# A Minibinder at the Surface of a Flavobacterium DUF4844 Protein

The target was a DUF4844 domain-containing protein from Flavobacterium, possibly a single domain of it.

Target sequence: MSKKEDLIIKLLELKSGCKFERNESLFYSGISDNALKMHLNKLLNNSIDDFIFKIKNGADKIEFQKLIEKGVNQFNSFNLDTEERERICLYYEEIMDIIKLESSDGILNKWMYGFDF

Starting minibinder: MKEEFKSIVYRQHWEALRALNRLAAELVKLKDSPGVYEELKRIYFQAKKDIHKFFKEIIKEFNRLN

The predicted pose of the binder on its target:
Amino acid sequence: MSKKEDLIIKLLELKSGCKFERNESLFYSGISDNALKMHLNKLLNNSIDDFIFKIKNGADKIEFQKLIEKGVNQFNSFNLDTEERERICLYYEEIMDIIKLESSDGILNKWMYGFDF
Amino acid sequence: MKEEFKSIVYRQHWEALRALNRLAAELVKLKDSPGVYEELKRIYFQAKKDIHKFFKEIIKEFNRLN
């Protein structure tokens, strides 16, 4: 079984789902503004496509981490609160689990809270 | 050494949050006991807040001392 094919299948499953929906198992309220929710879904799905492309081309850890950084920065213009920023980070942690990337080496942490001290 | 320590801390931060998320799924099962549910939910969110503070402070102090 191809390792790449397995990862791509799992990423496509994540892409096909309705994201930013209410999820009581995370105490997540969901986004009530449908236009915003659809826009954030589109941005996250574009990120997932970037990961799929990099998997097909044999990317390394650093390249995947750059995709995470590029991905979260798409959301900077929306004035999202901490709950939404955490939810976004959890989606990227899901992507990392799928592609077997052990850590973002602080990229998600710094984006969420501004750890730059 | 310095980057290895920070990398471990950053990773353990998200592992701790994931463990709390698994607990959240169990707490939701208690919604039919409203007094218990609301108090445990409050404690859960306080714990999450404390986890974020703890990991932020460790990185901050490590950077200040190095």

All structures and binding outcomes here were computed, with no affinity measurements behind them.

The 66-residue binder laid two helices against the target. On the first, Y10 and W14 packed around target N109, while R18 paired with target E93 and D97. On the second, K48 met target E86, and H52 and K56 reached the target's C-terminal aromatic residues. Near the connecting loop, side chains from both helices gathered around target F27.

## 1. R18E

By the model's reckoning, R18E was a weaker binder than the starting design. The arginine had formed salt bridges with target E93 and D97, also packing on E93 and hydrogen-bonding to its backbone. The mutant had no reliable pose, plausibly because glutamate brought negative charge to an acidic patch.

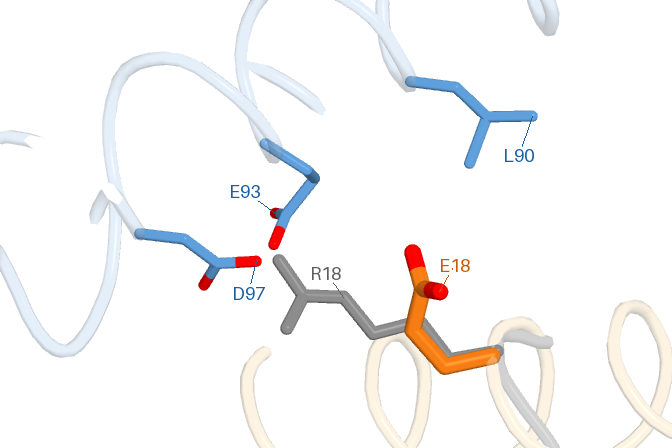
R18E, overlaid on the earlier pose beside target L90, E93 and D97, with the old side chain gray, the new one orange and target residues blue. Only one of the repeated predictions is pictured each time, with dashes for its possible hydrogen bonds; the text counts only contacts that most of the models share.

## 2. Q46E/I59M

All told, Q46E/I59M was predicted to bind more strongly, and it became the running best. Position 46 made no lasting target contact in either form. M59 packed on target F117, which isoleucine had not, suggesting a benefit from longer reach, although neither mutation was tested alone. Elsewhere, binder A24, A25 and H52 gained contacts, while S7, H13 and R18 lost some.

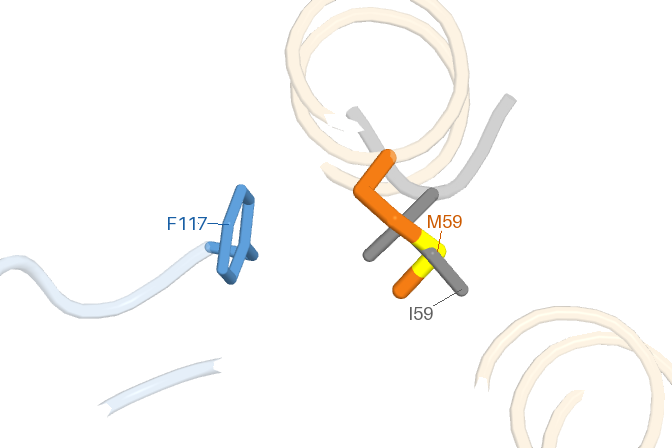
I59M beside target F117.

## 3. F55I

In the prediction, F55I engaged the target less strongly than the running best did. The phenylalanine had rested against target N109, Y113 and F117, whereas the mutant could not be placed with confidence. A smaller, branched side chain probably could not replace the ring's broad face.

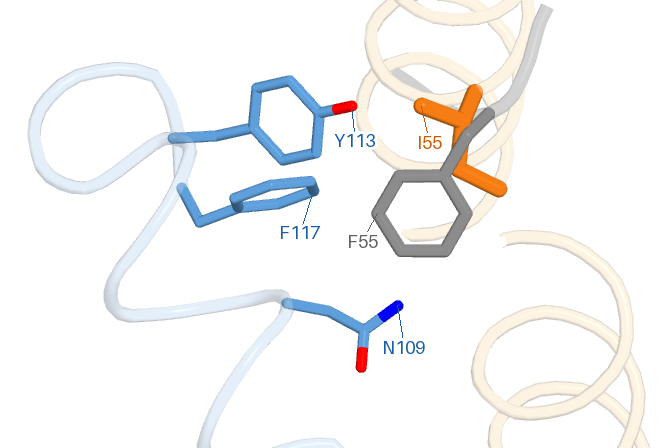
F55I with target N109, Y113 and F117.

## 4. K60E

Predicted affinity declined with K60E. Lysine had packed on target F115, but glutamate found no stable partner, and binder A24, H52 and F55 also lost contacts. A long cationic side chain may suit an aromatic ring better than a short anionic one does.

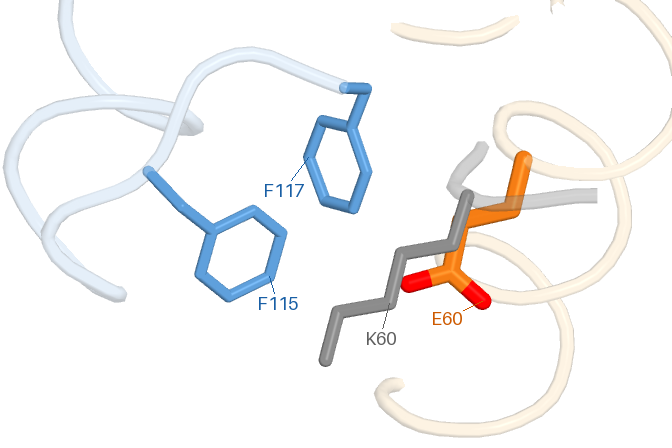
K60E near target F115 and F117.

## 5. K31R

Following K31R, modelled binding was essentially unaltered, and lysine was retained. Its salt bridge with target E24 disappeared, and arginine made no consistent contact instead. This loop ion pair apparently contributed little.

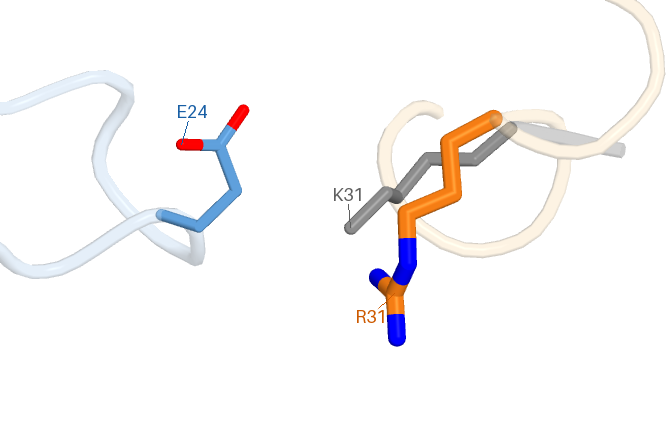
K31R near target E24.

## 6. Y10F/A24R

The model rated Y10F/A24R a far weaker binder than the running best. Binder Y10 had packed on target D105, G106 and N109, with a backbone hydrogen bond to N109, and binder A24 had fitted against target L26 and F27. No dependable pose remained. Arginine may have crowded the small hydrophobic site, or the tyrosine hydroxyl may have mattered; the double mutant could not separate these possibilities.

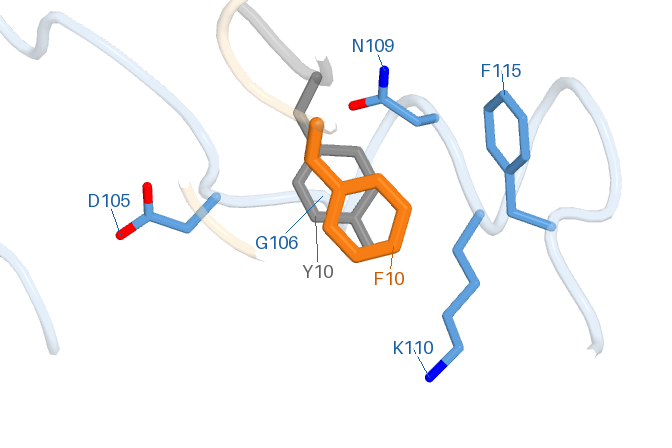
Y10F with target D105, G106, N109, K110 and F115.

## 7. A47S

Overall, A47S was computed to bind no differently, and alanine stayed. Neither side chain held a contact with the target, so the added hydroxyl presumably had little to act on.

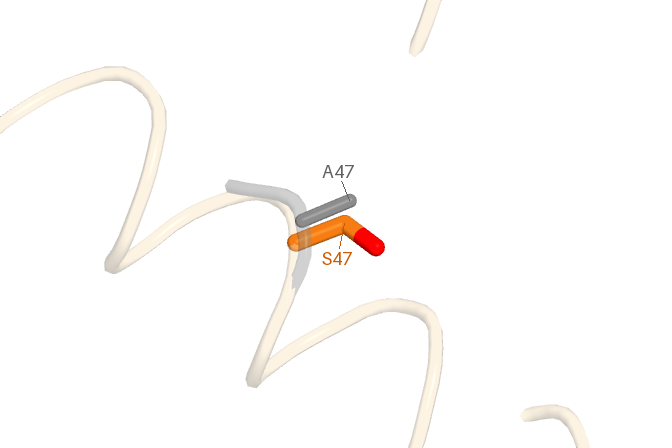
A47S, with no target residue close enough to be drawn.

## 8. L17R

L17R was predicted to engage the target less strongly than the running best. Leucine had only grazed target E86, and the mutant gave no trustworthy pose. So slight a contact did not explain the result, although a bulky charged group may have disturbed nearby packing.

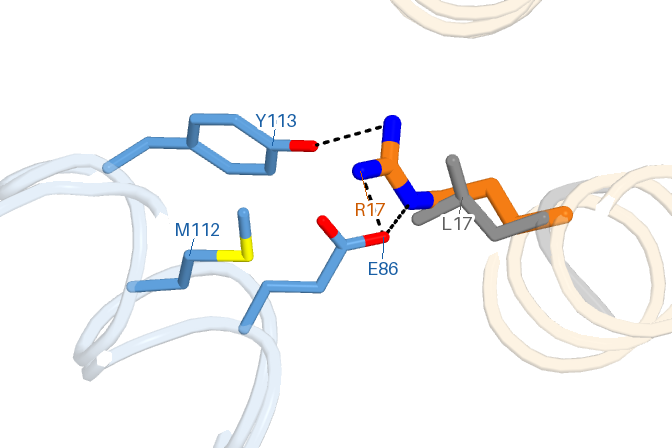
L17R near target E86, M112 and Y113.

## 9. K56L

Computed affinity improved with K56L, which was carried forward. Lysine had packed on target Y113 and F115; leucine kept these partners and added F117. Binder K6 also gained a hydrogen bond to the backbone of target F117. A nonpolar side chain likely fitted this aromatic cluster without the cost of shielding a charge from water.

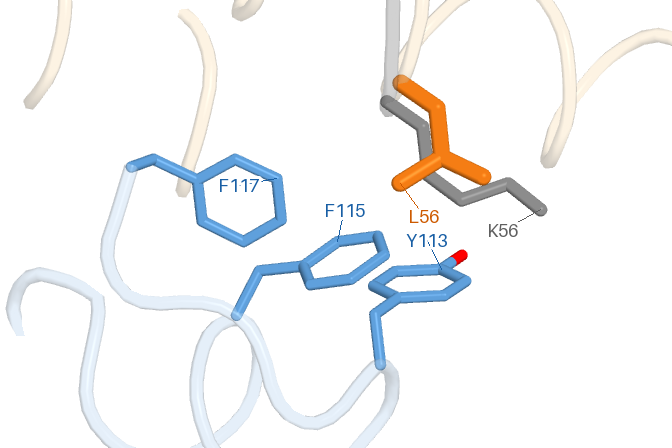
K56L with target Y113, F115 and F117.

## 10. V28K

After V28K, predicted binding was reduced. Valine had packed on target F27, whereas lysine lay against target E24 without forming a salt bridge, and binder K31 lost its own bridge to E24. That bridge had seemed dispensable, so the likelier cost was a charged group at a hydrophobic margin.

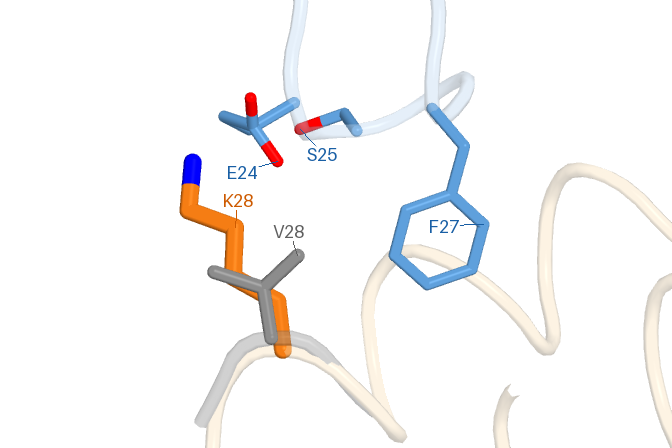
V28K with target E24, S25 and F27.

## 11. P34E

By the model's estimate, P34E was about as good a binder as the running best, and it was not adopted. Both proline and glutamate stayed clear of the target at this loop position, which evidently tolerated added charge and flexibility.

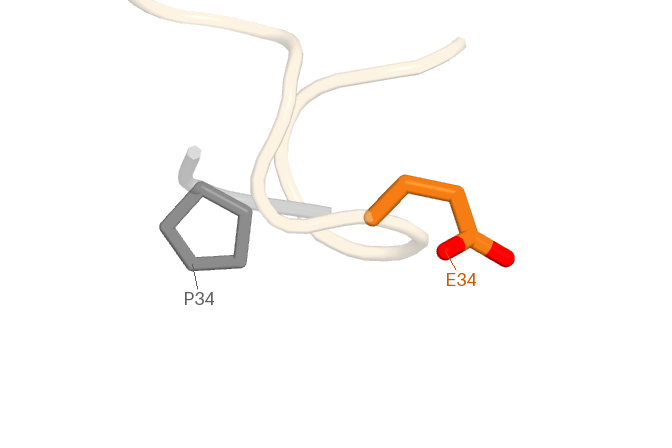
P34E, with the old binder overlaid on the new pose and no target residue near enough to be drawn.

## 12. F45L

On balance, F45L was expected to bind more weakly. Phenylalanine had packed on target F27, which leucine scarcely reached, and binder A24 lost its contact with target L26. Hydrophobicity alone seemed insufficient here without the ring's size and shape.

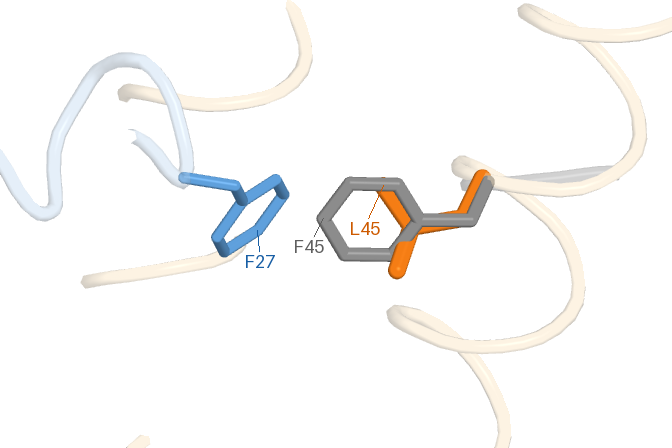
F45L beside target F27.

## 13. K48L

As modelled, K48L engaged the target less strongly than the running best did. Lysine had both packed on target E86 and paired with its charge; leucine merely brushed it. Binder R11 also lost a salt bridge it had acquired with target E93, and binder E15 came near that same acid. The lost charge pairing probably contributed to the decline.

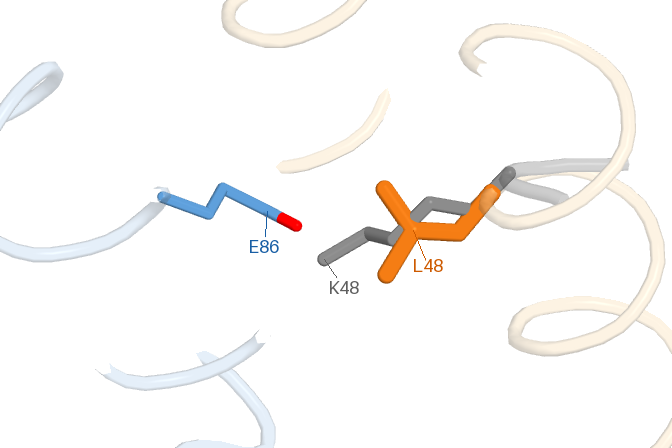
K48L beside target E86.

## 14. V28L/K48L

Predicted affinity for V28L/K48L showed no clear departure from the running best, and neither mutation was kept. L48 again forfeited the salt bridge to target E86, while L28 packed on target E24 and S25 in place of valine's contact with F27. Since K48L alone had fared worse, V28L appeared to compensate, perhaps through broader, uncharged packing.

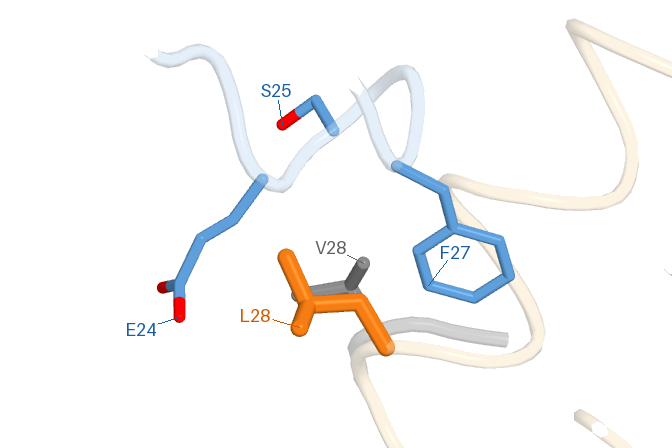
V28L with target E24, S25 and F27.

## 15. K41G

With K41G, computed binding was about unchanged, and lysine remained. Glycine gave up most of the lysine's contact with target F27, and binder A24, A25 and L27 also lost contacts. New interactions of binder Y37 with target E24, and binder R11 with target E102, may have offset this.

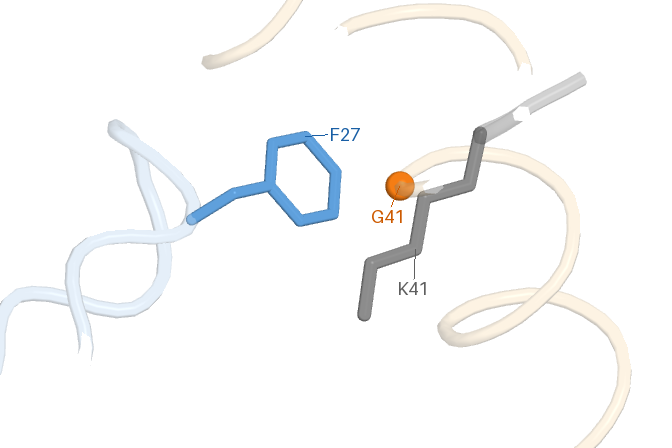
K41G near target F27.

## 16. R18K

The model judged R18K a stronger binder than the running best, which it replaced. Lysine preserved the salt bridges to target E93 and D97, though with less packing on E93. Binder R11 moved its salt bridge from target E93 to E102, and binder Y10 reached target F117. Given the R18E result, positive charge seemed the main requirement; lysine's advantage may have come from these neighboring adjustments.

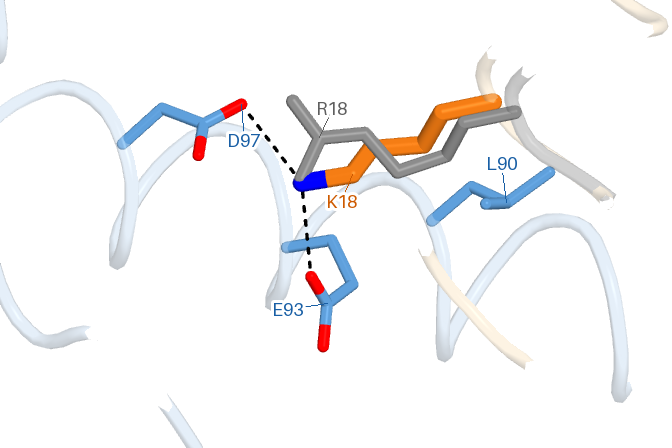
R18K with target L90, E93 and D97.

## 17. N21E

Altogether, N21E was predicted to bind more strongly, and it was kept. Glutamate maintained asparagine's packing on target L26 and added a salt bridge to target R87, while binder Y37 gained a hydrogen bond to target E24. The acid probably suited this position because it could reach a basic residue on an otherwise acid-rich face.

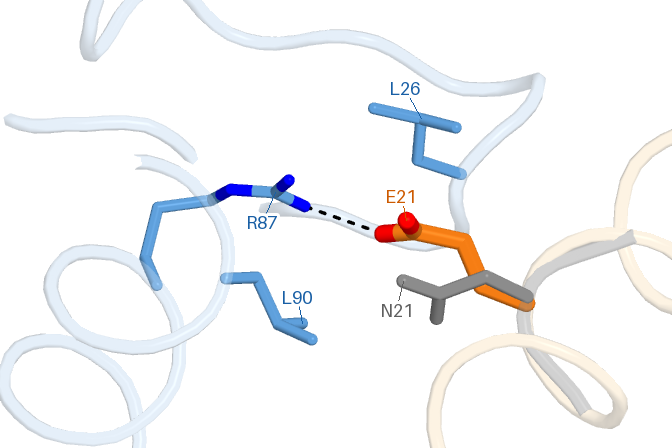
N21E with target L26, R87 and L90.

## The resulting design

The best design combined R18K/N21E/Q46E/K56L/I59M. It had a confidently modelled interface and was predicted to bind far better than the starting design.

Final minibinder: MKEEFKSIVYRQHWEALKALERLAAELVKLKDSPGVYEELKRIYFEAKKDIHKFFLEIMKEFNRLN

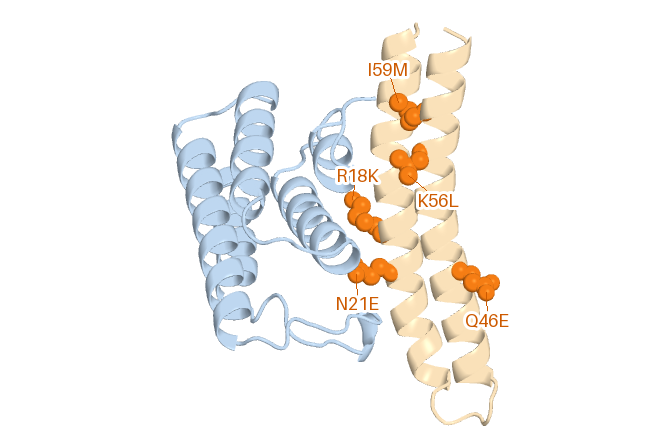
The final complex, with the target pale blue, the binder pale orange and side chains that differ from the start as orange spheres.

## What the target wants

The predictions favored nonpolar packing at both ends of the interface. Target Y113 and F117 were best served by an aromatic ring at binder position 55 and leucine at 56, with methionine at 59 a plausible contributor. Target F27 favored phenylalanine at binder position 45. Binder Y10 and W14 stayed packed around target N109, although neither was varied alone.

Between these patches, the predictions favored charges matched to their local partners: lysine at binder position 18 for target E93 and D97, glutamate at 21 for target R87, and lysine at 48 for target E86, though that last loss could be offset. They disfavored glutamate at binder positions 18 and 60, arginine at 17, lysine at 28, smaller aliphatic replacements for F45 and F55, and especially the Y10F/A24R combination. Binder positions 31, 34, 41 and 47 tolerated the mutations tried, with no predicted gain.